Interviewer: The target is a YozE SAM-like domain-containing protein from Sphingomonadaceae, and the binder is a nanobody.

Target sequence: MQTEDQYVETRPAFGAWLLKQRDRGDWVEGIADAARADRTFPRDGDTEAVRKRLREMGADGDAFAALEDAELDWMSY

Starting design: QLQLVESGGGLVQAGGSMRLSCAASRNSPPWSMGWHRQAPGKQRELVAKIGSRRTDYADSVKGRFTISRDNTKNTVYLQMNSLKVEDTAVYYCAAKLGVYSPYYWGQGTQVTVSS

In silico complex, binder last:
Amino acid sequence: MQTEDQYVETRPAFGAWLLKQRDRGDWVEGIADAARADRTFPRDGDTEAVRKRLREMGADGDAFAALEDAELDWMSY
Amino acid sequence: QLQLVESGGGLVQAGGSMRLSCAASRNSPPWSMGWHRQAPGKQRELVAKIGSRRTDYADSVKGRFTISRDNTKNTVYLQMNSLKVEDTAVYYCAAKLGVYSPYYWGQGTQVTVSS
């Protein structure tokens, strides 16, 4: 009996989840758009890896506020 | 590639009101738009900014100034009420096209509050 498909119920990596955020009408969409345009974005990264990448790219405080909102949404996934 | 056109400044008596407008020259909505101001001898400071969901205000203007936007005109407005002499400054519209863009600045409009 293989339940590997049920294992997918676990929350995806934050980076992967963020890259799928579209049509939200909020600032989370804006950082998701920026992430999709970034060829070196950590697509399988955790929250710290994503935060580090935004820092490397020079994101402003609005971006980090949006990231906090995204982290909260992701935790409820 | 982004041009910002401010309008609406001028002279006003203390206690009065004034509305500033800033139109962006592109159809694509910026990541953020807002207003900064610079009084003589001081550094430019944030007054208010607006994005898709957030508004932020400087503490000195909370409750007196309101930022809003008209998505059909790609324009933001700053309604300034209960004006004080301390609000006298050149007001600059500022915008970022995307998360990592530098600020684009308007030419500035003078607001003068007389007692």
């Amino acid at each position: 009996m293989q339940t590997e498909d049920q294992y997918v119920e676990t929350r995806p990596a934050f980076g992967a989840w963020l890259l799928k955020q579209r049509d939200r009408g909020d600032w989370v969409e804006g950082i998701a758009d920026a992430a999709r345009a970034d060829r070196t974005f950590p697509r399988d990264g955790d929250t710290e890896a994503v935060r580090k990448r935004l820092r490397e790219m020079g994101a402003d405080g609005d971006a980090f506020a949006a990231l906090e909102d995204a982290e909260l949404d992701w935790m409820s996934y | 590639q982004l041009q910002l056109v401010e309008s609406g400044g001028g002279l006003v008596q203390a206690g009065g009101s004034m509305r500033l407008s800033c139109a962006a020259s592109r159809n694509s909505p910026p990541w953020s738009m807002g207003w900064h101001r610079q009084a003589p001898g001081k550094q430019r400071e944030l007054v208010a900014k607006i994005g898709s969901r957030r508004t932020d205000y400087a503490d000195s203007v909370k409750g007196r100034f309101t930022i809003s936007r008209d998505n059909t005109k790609n324009t933001v407005y700053l309604q300034m009420n209960s004006l004080k002499v301390e609000d006298t400054a050149v007001y600059y519209c500022a915008a970022k096209l995307g998360v990592y863009s530098p600020y684009y600045w308007g030419q500035g409009t003078q607001v003068t509050v007389s007692s």

How does this design sit on the target?

Designer: It has no reliably predicted placement. All structures and binding effects here are computed, and only experiments could confirm them. Mutations always refer to the binder, and numbering runs sequentially along each chain, without an antibody scheme.

Interviewer: Does W31Y+K96S bind more tightly than the start?

Designer: No, predicted binding is weaker. The mutations shrink an aromatic side chain in CDR1, the first binding loop, and remove a positive charge from CDR3. With no dependable pose, contacts cannot explain the result, and the start remains the working design.

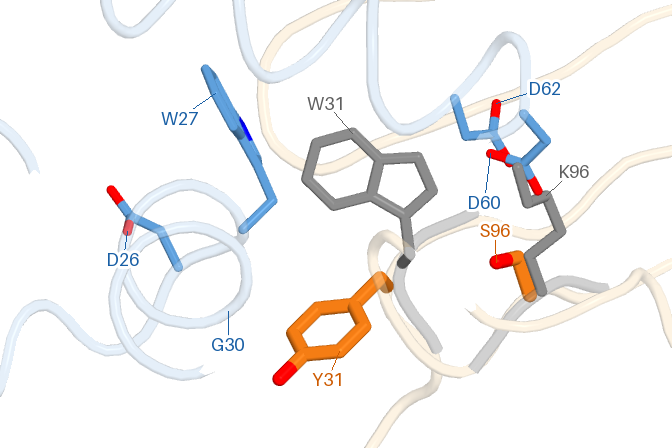
W31Y+K96S near target D26, W27, G30, D60 and D62, with the old binder overlaid on the new pose, old side chains gray, new ones orange and target residues blue. The close-ups each come from a single predicted structure, whose polar contacts are dashed; the text goes by what most predictions agree on, which may be fewer bonds.

Interviewer: Is K49Y+R53V+V99S an improvement or a regression?

Designer: A predicted regression. CDR2 loses two positive charges, while CDR3 trades a hydrophobic valine for a small polar serine. The placement stays uncertain, and the three effects cannot be separated.

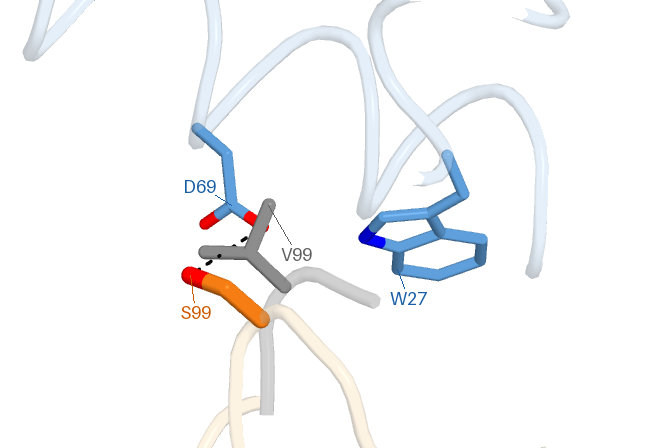
V99S near target W27 and D69, with the old binder overlaid on the new pose.

Interviewer: Would R54H+V99S hold the target more firmly?

Designer: No, less firmly, by prediction. Serine again replaces valine, now alongside a shorter, mostly neutral histidine in CDR2. Losing hydrophobic surface may matter, but neither design tests V99S alone.

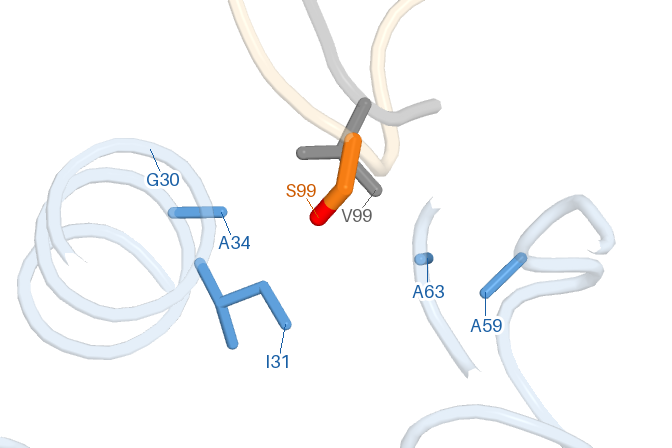
V99S with target G30, I31, A34, A59 and A63.

Interviewer: Does R53T+R54Y+Y100Q tighten binding?

Designer: No, computed binding is weaker. Two CDR2 arginines become neutral, and a flexible amide replaces an aromatic ring in CDR3. No trustworthy pose shows which change matters.

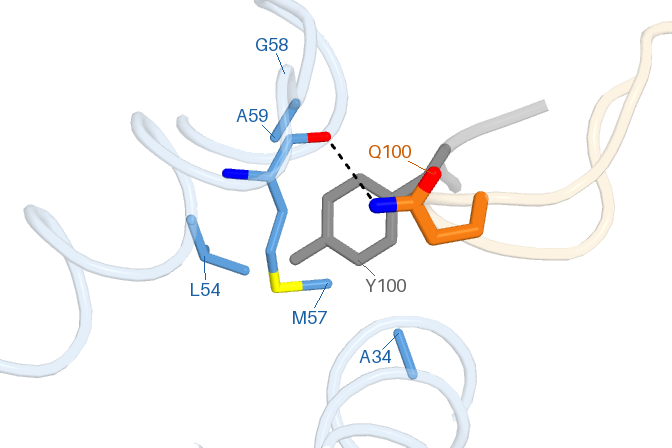
Y100Q with target A34, L54, M57, G58 and A59.

Interviewer: Is D56G+V99I+Y100M a step forward or back?

Designer: A step back in the predictions. CDR2 loses a negative charge, while both CDR3 positions stay hydrophobic but change shape. Their contacts are too uncertain to interpret.

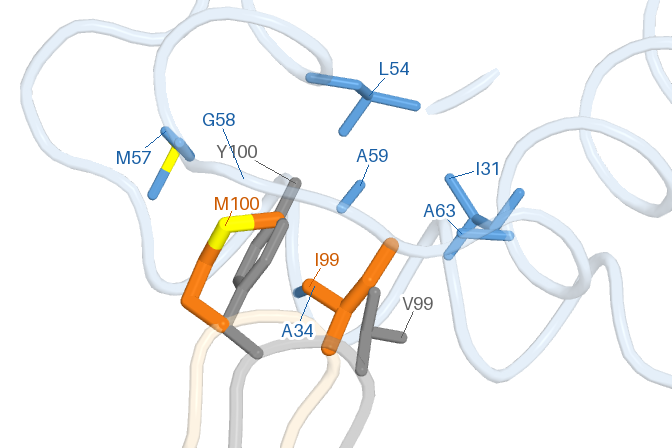
V99I+Y100M with target I31, A34, L54, M57, A59 and A63.

Interviewer: Would W31Y+G51L give a firmer hold?

Designer: No, the expected hold is about the same, although this design does have a defined pose. Binder Y31 rests against target W27, I31, A63 and A66 and hydrogen-bonds to the backbone of target D62 and A63. Binder L51 adds a side chain that meets target D62, A65 and A66. These plausible contacts bring no clear gain, so neither mutation is kept.

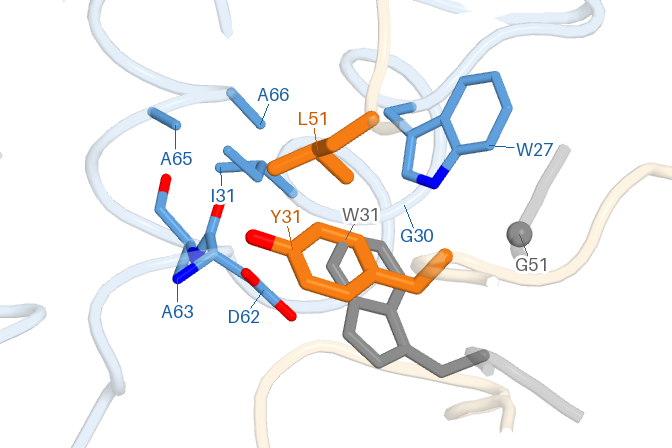
W31Y+G51L with target W27, I31, D62, A63, A65 and A66.

Interviewer: Does Y100R alone bind more tightly?

Designer: No, modelled binding is weaker. This CDR3 position may prefer an aromatic ring to a long, charged side chain, though there is no reliable pose to check that against.

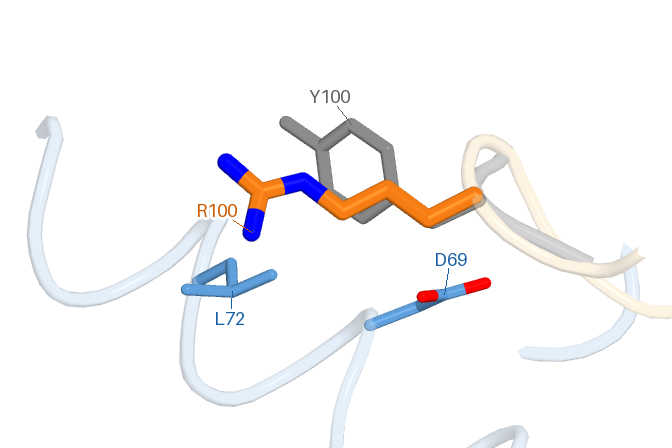
Y100R near target D69 and L72, with the old binder overlaid on the new pose.

Interviewer: Is W31E+R53K better or worse?

Designer: Worse, as computed. R53K preserves a positive charge, whereas W31E replaces a broad ring with an acid. The latter is chemically more drastic, but the pair does not isolate it.

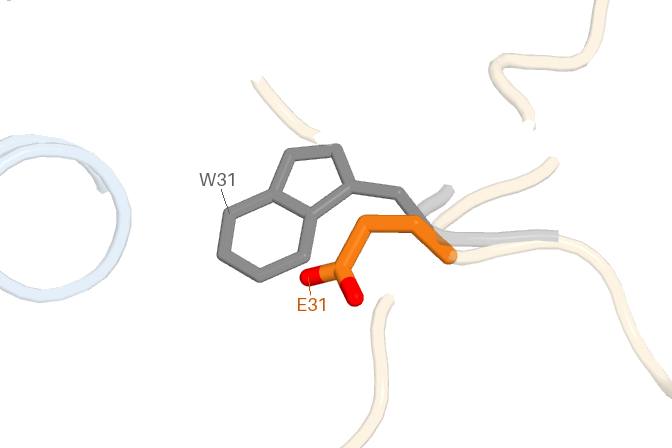
W31E, with the old binder overlaid on the new pose and no target residue close enough to draw.

Interviewer: Would S32K+S52L hold on more firmly?

Designer: No, it is predicted to hold less firmly. Two small serines, in CDR1 and CDR2, give way to much larger residues. Crowding is possible, though the unsettled placement leaves that a guess.

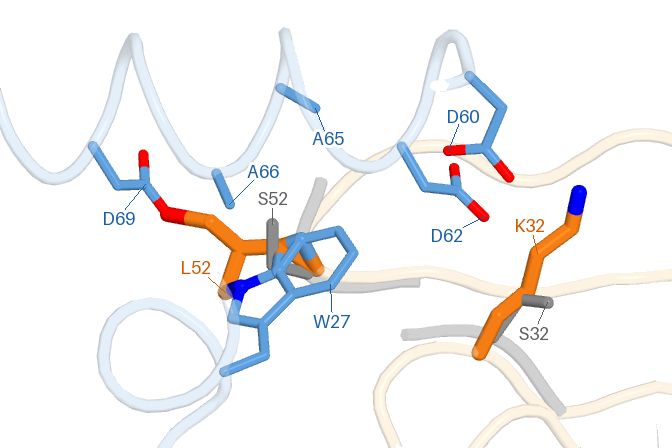
S32K+S52L near target W27, D60, D62, A65, A66 and D69, with the old binder overlaid on the new pose.

Interviewer: Does W31S+K49Q bind more tightly?

Designer: No, weaker binding is expected. The binder gives up a large aromatic surface and a positive charge together, again without interpretable contacts.

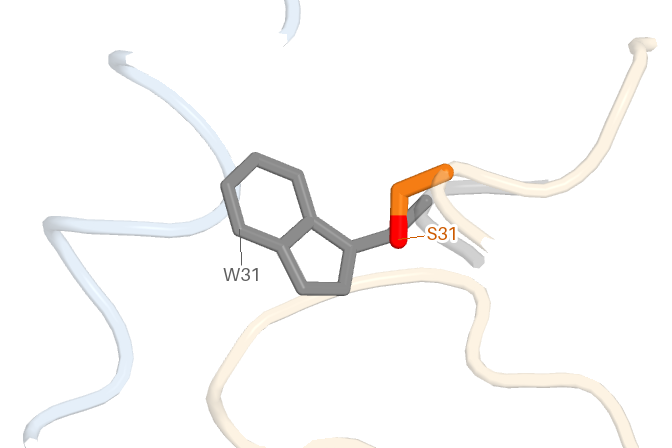
W31S, with the old binder overlaid on the new pose and no target residue within drawing range.

Interviewer: Is S52G an improvement or a regression?

Designer: A predicted improvement, and it becomes the working design. The binder now adopts a defined pose, with its G52 just grazing target W27. So little contact suggests an indirect benefit: glycine may make room near that bulky ring, or let CDR2 bend in a way serine disfavors. Either would fit the earlier result for the design carrying leucine here.

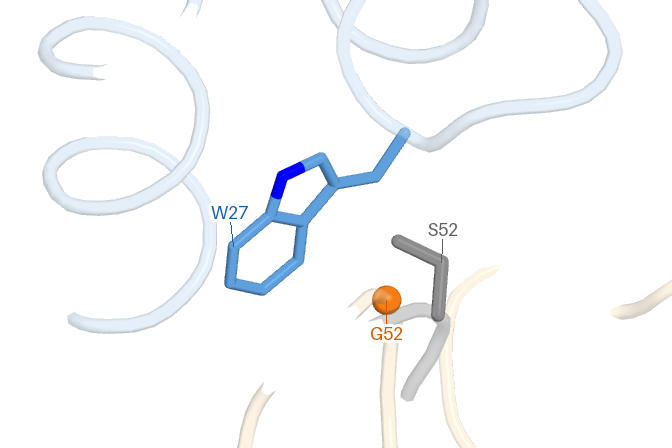
S52G beside target W27, with the old binder overlaid on the new pose.

Interviewer: Would adding K49N+R53H+Y100F strengthen the hold?

Designer: No, the modelled hold is far weaker. In the working design, binder K49 brushes target D62, binder R53 forms a salt bridge with target D69, and binder Y100 lies against target A34, M57 and A59. The variant has no dependable pose. Removing two positive charges near target acids is a plausible cause, though all three mutations arrive together.

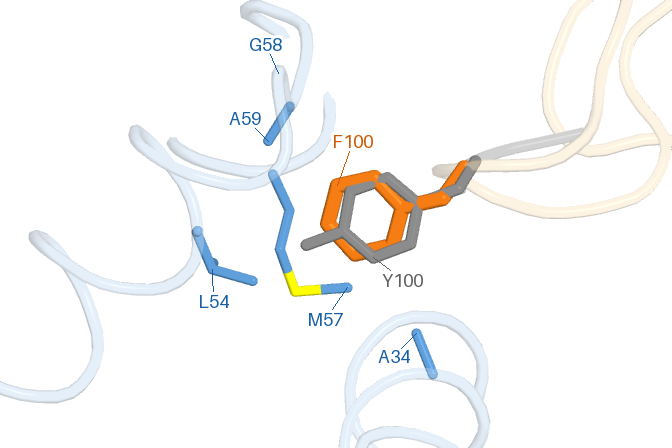
Y100F with target A34, L54, M57, G58 and A59.

Interviewer: Does W31Y by itself bind more tightly than the working design?

Designer: No, predicted binding is weaker. Binder W31 spans target W27, G30, I31, D62 and A63, bridging two helical stretches, and with tyrosine the placement becomes uncertain. The smaller ring probably covers this surface less well. Tyrosine does find a seat in the design with G51L, so its fit may depend on its neighbors.

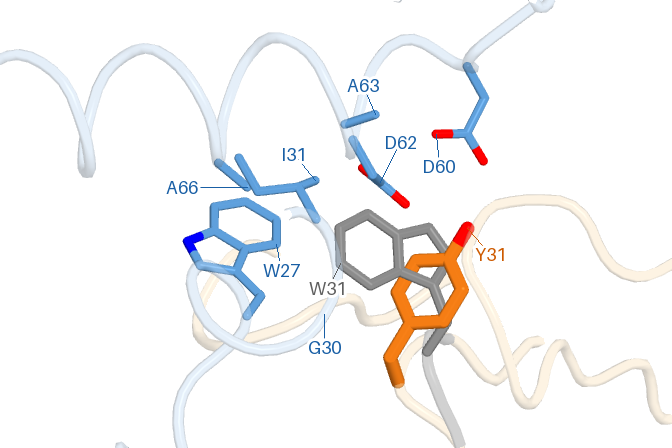
W31Y near target W27, G30, I31, D62 and A63, with the variant overlaid on the earlier pose.

Interviewer: Is R54W a gain or a loss?

Designer: A computed loss. Binder R54 lies along target W27 and A65, while the tryptophan variant has no settled pose. Arginine offers a flexible stalk for packing and a positive tip suited to an acidic neighborhood. A rigid, neutral ring may be a poor substitute.

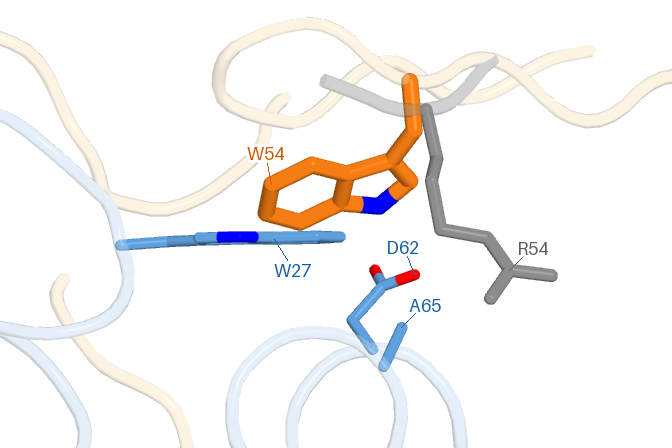
R54W near target W27, D62 and A65, with the variant overlaid on the earlier pose.

Interviewer: Would S32T+Y100F hold the target more firmly?

Designer: Yes, more firmly in the prediction, and both mutations join S52G in the working design. Binder S32 has no consistent contact, but threonine, with its extra methyl group, reaches target W27 and D62. Binder F100 touches the same target residues as tyrosine: A34, M57 and A59.

Elsewhere, binder W31 gains a hydrogen bond to the backbone of target W27 and leaves target G30, and binder K49 settles against target D62. A salt bridge forms between binder R54 and target E68, while the one between binder R53 and target D69 disappears.

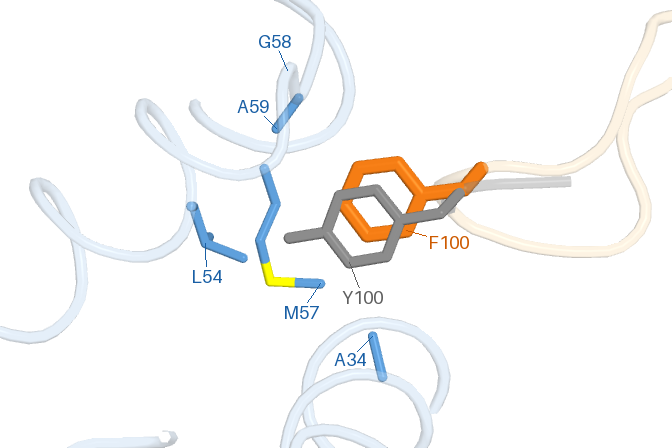
Y100F among target A34, L54, M57, G58 and A59.

Interviewer: Does the reversal, F100Y, tighten binding?

Designer: No, predicted binding is essentially unchanged, so the working design keeps phenylalanine. Either ring covers target A34, M57 and A59, suggesting that the hydroxyl matters little. That also points to S32T as the likely source of the preceding gain.

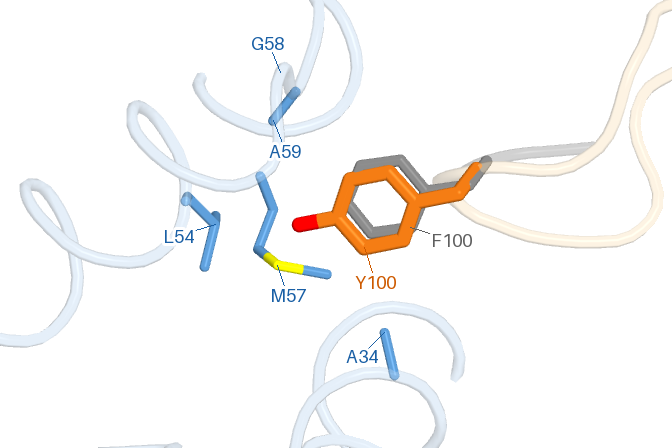
F100Y with target A34, L54, M57, G58 and A59.

Interviewer: Is G51I+D56N+F100Y an improvement or a regression?

Designer: Neither; it is computed to perform on par and is not kept. Binder G51 only skims target W27, whereas isoleucine presses against target W27 and D62. Binder T32 loses those same contacts, so one residue may simply be taking over from another.

Binder position 56 makes no lasting contact in either form, and binder Y100 adds target G58 to its neighbors. Binder W31 regains target G30 but loses its backbone hydrogen bond to target W27.

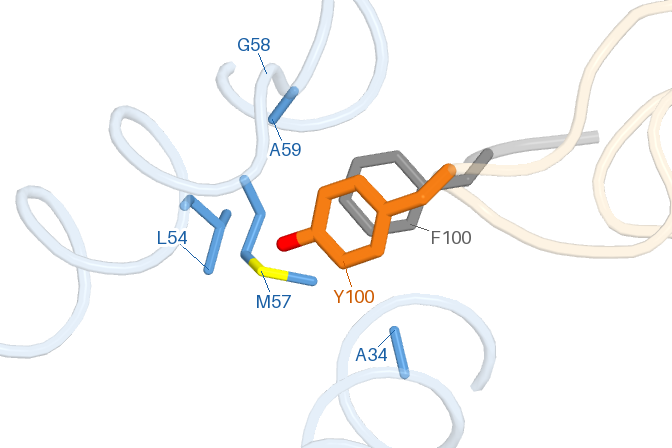
F100Y beside target A34, L54, M57, G58 and A59.

Interviewer: Would T32A+G51I+F100Y give a firmer hold?

Designer: Yes, a far firmer predicted hold, and this becomes the working design. Binder I51 again meets target W27 and D62, while binder A32 gives up threonine's contacts with them. Binder Y100 stays against target A34, M57 and A59.

Binder R53 now hydrogen-bonds to the backbone of target G25 and leans on target D26, and binder W31 again trades its hydrogen bond for contact with target G30. Packing is lost between binder K49 and target D62, and between binder R54 and target A65.

Alanine may give isoleucine room to settle where threonine would compete with it. However, the preceding design also differs by carrying D56N, so T32A cannot take sole credit.

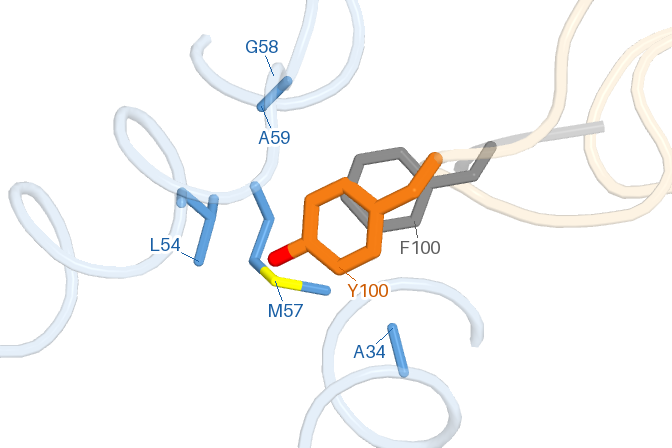
F100Y among target A34, L54, M57, G58 and A59.

Interviewer: Does W31I+Y100G bind more tightly?

Designer: No, modelled binding is far weaker, and neither mutation is kept. Binder I31 retains target G30 and I31 and adds target A63, but lacks tryptophan's contacts with target W27 and D62. Binder G100 merely brushes target M57, G58 and A59.

The pose shifts, bringing binder P29 against target G25, D26 and E29. Binder I51 leaves target W27, and binder R53 loses target G25 and D26. Removing both rings probably costs more packing than the new contacts replace.

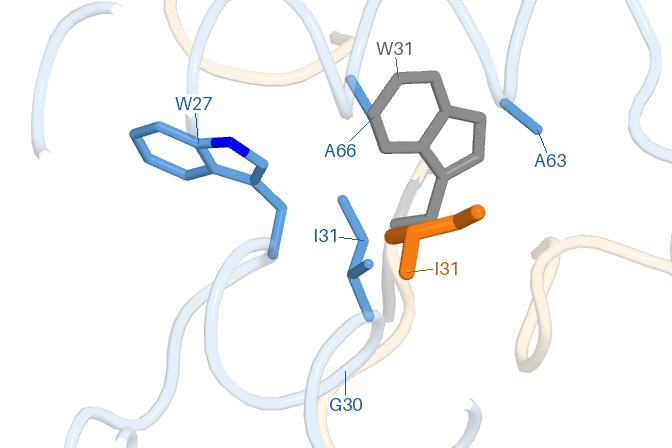
W31I near target W27, G30, I31, A63 and A66, with the old binder overlaid on the new pose.

Interviewer: Which design ranks highest overall?

Designer: The one carrying S32A+G51I+S52G relative to the start. It is predicted to bind far better than the start, with moderate confidence in its modelled interface.

Its sequence: QLQLVESGGGLVQAGGSMRLSCAASRNSPPWAMGWHRQAPGKQRELVAKIIGRRTDYADSVKGRFTISRDNTKNTVYLQMNSLKVEDTAVYYCAAKLGVYSPYYWGQGTQVTVSS

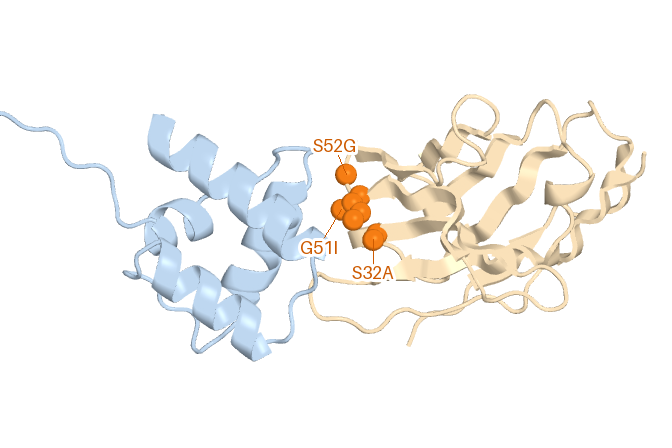
The whole complex, with the target pale blue, the binder pale orange and S32A+G51I+S52G marked by orange spheres.

Interviewer: What does this target want from a binder?

Designer: The predictions favor hydrophobic packing on its helices, flanked by positive charges. Tryptophan suits binder position 31, covering target W27, G30, I31 and D62. Tyrosine or phenylalanine suits binder position 100, against target A34, M57 and A59. Between them, binder V99 meets target G30, I31 and A34.

Around target W27, the favored binder combination is isoleucine at 51, glycine at 52 and alanine at 32. These are best considered together, since threonine at 32 appears helpful when 51 is glycine, and isoleucine at 51 does not bring a gain in every setting.

In the best model, binder K49 and K96 form salt bridges with target D62 and D60, respectively. Binder R53 reaches the target loop at G25 and D26, and binder R54 rests on target W27. Of those four, only R54 is tested alone, so the case for the others is less direct.

The predictions argue against shrinking binder W31, removing the ring at binder position 100, adding a side chain at 52, or replacing those basic residues with neutral ones.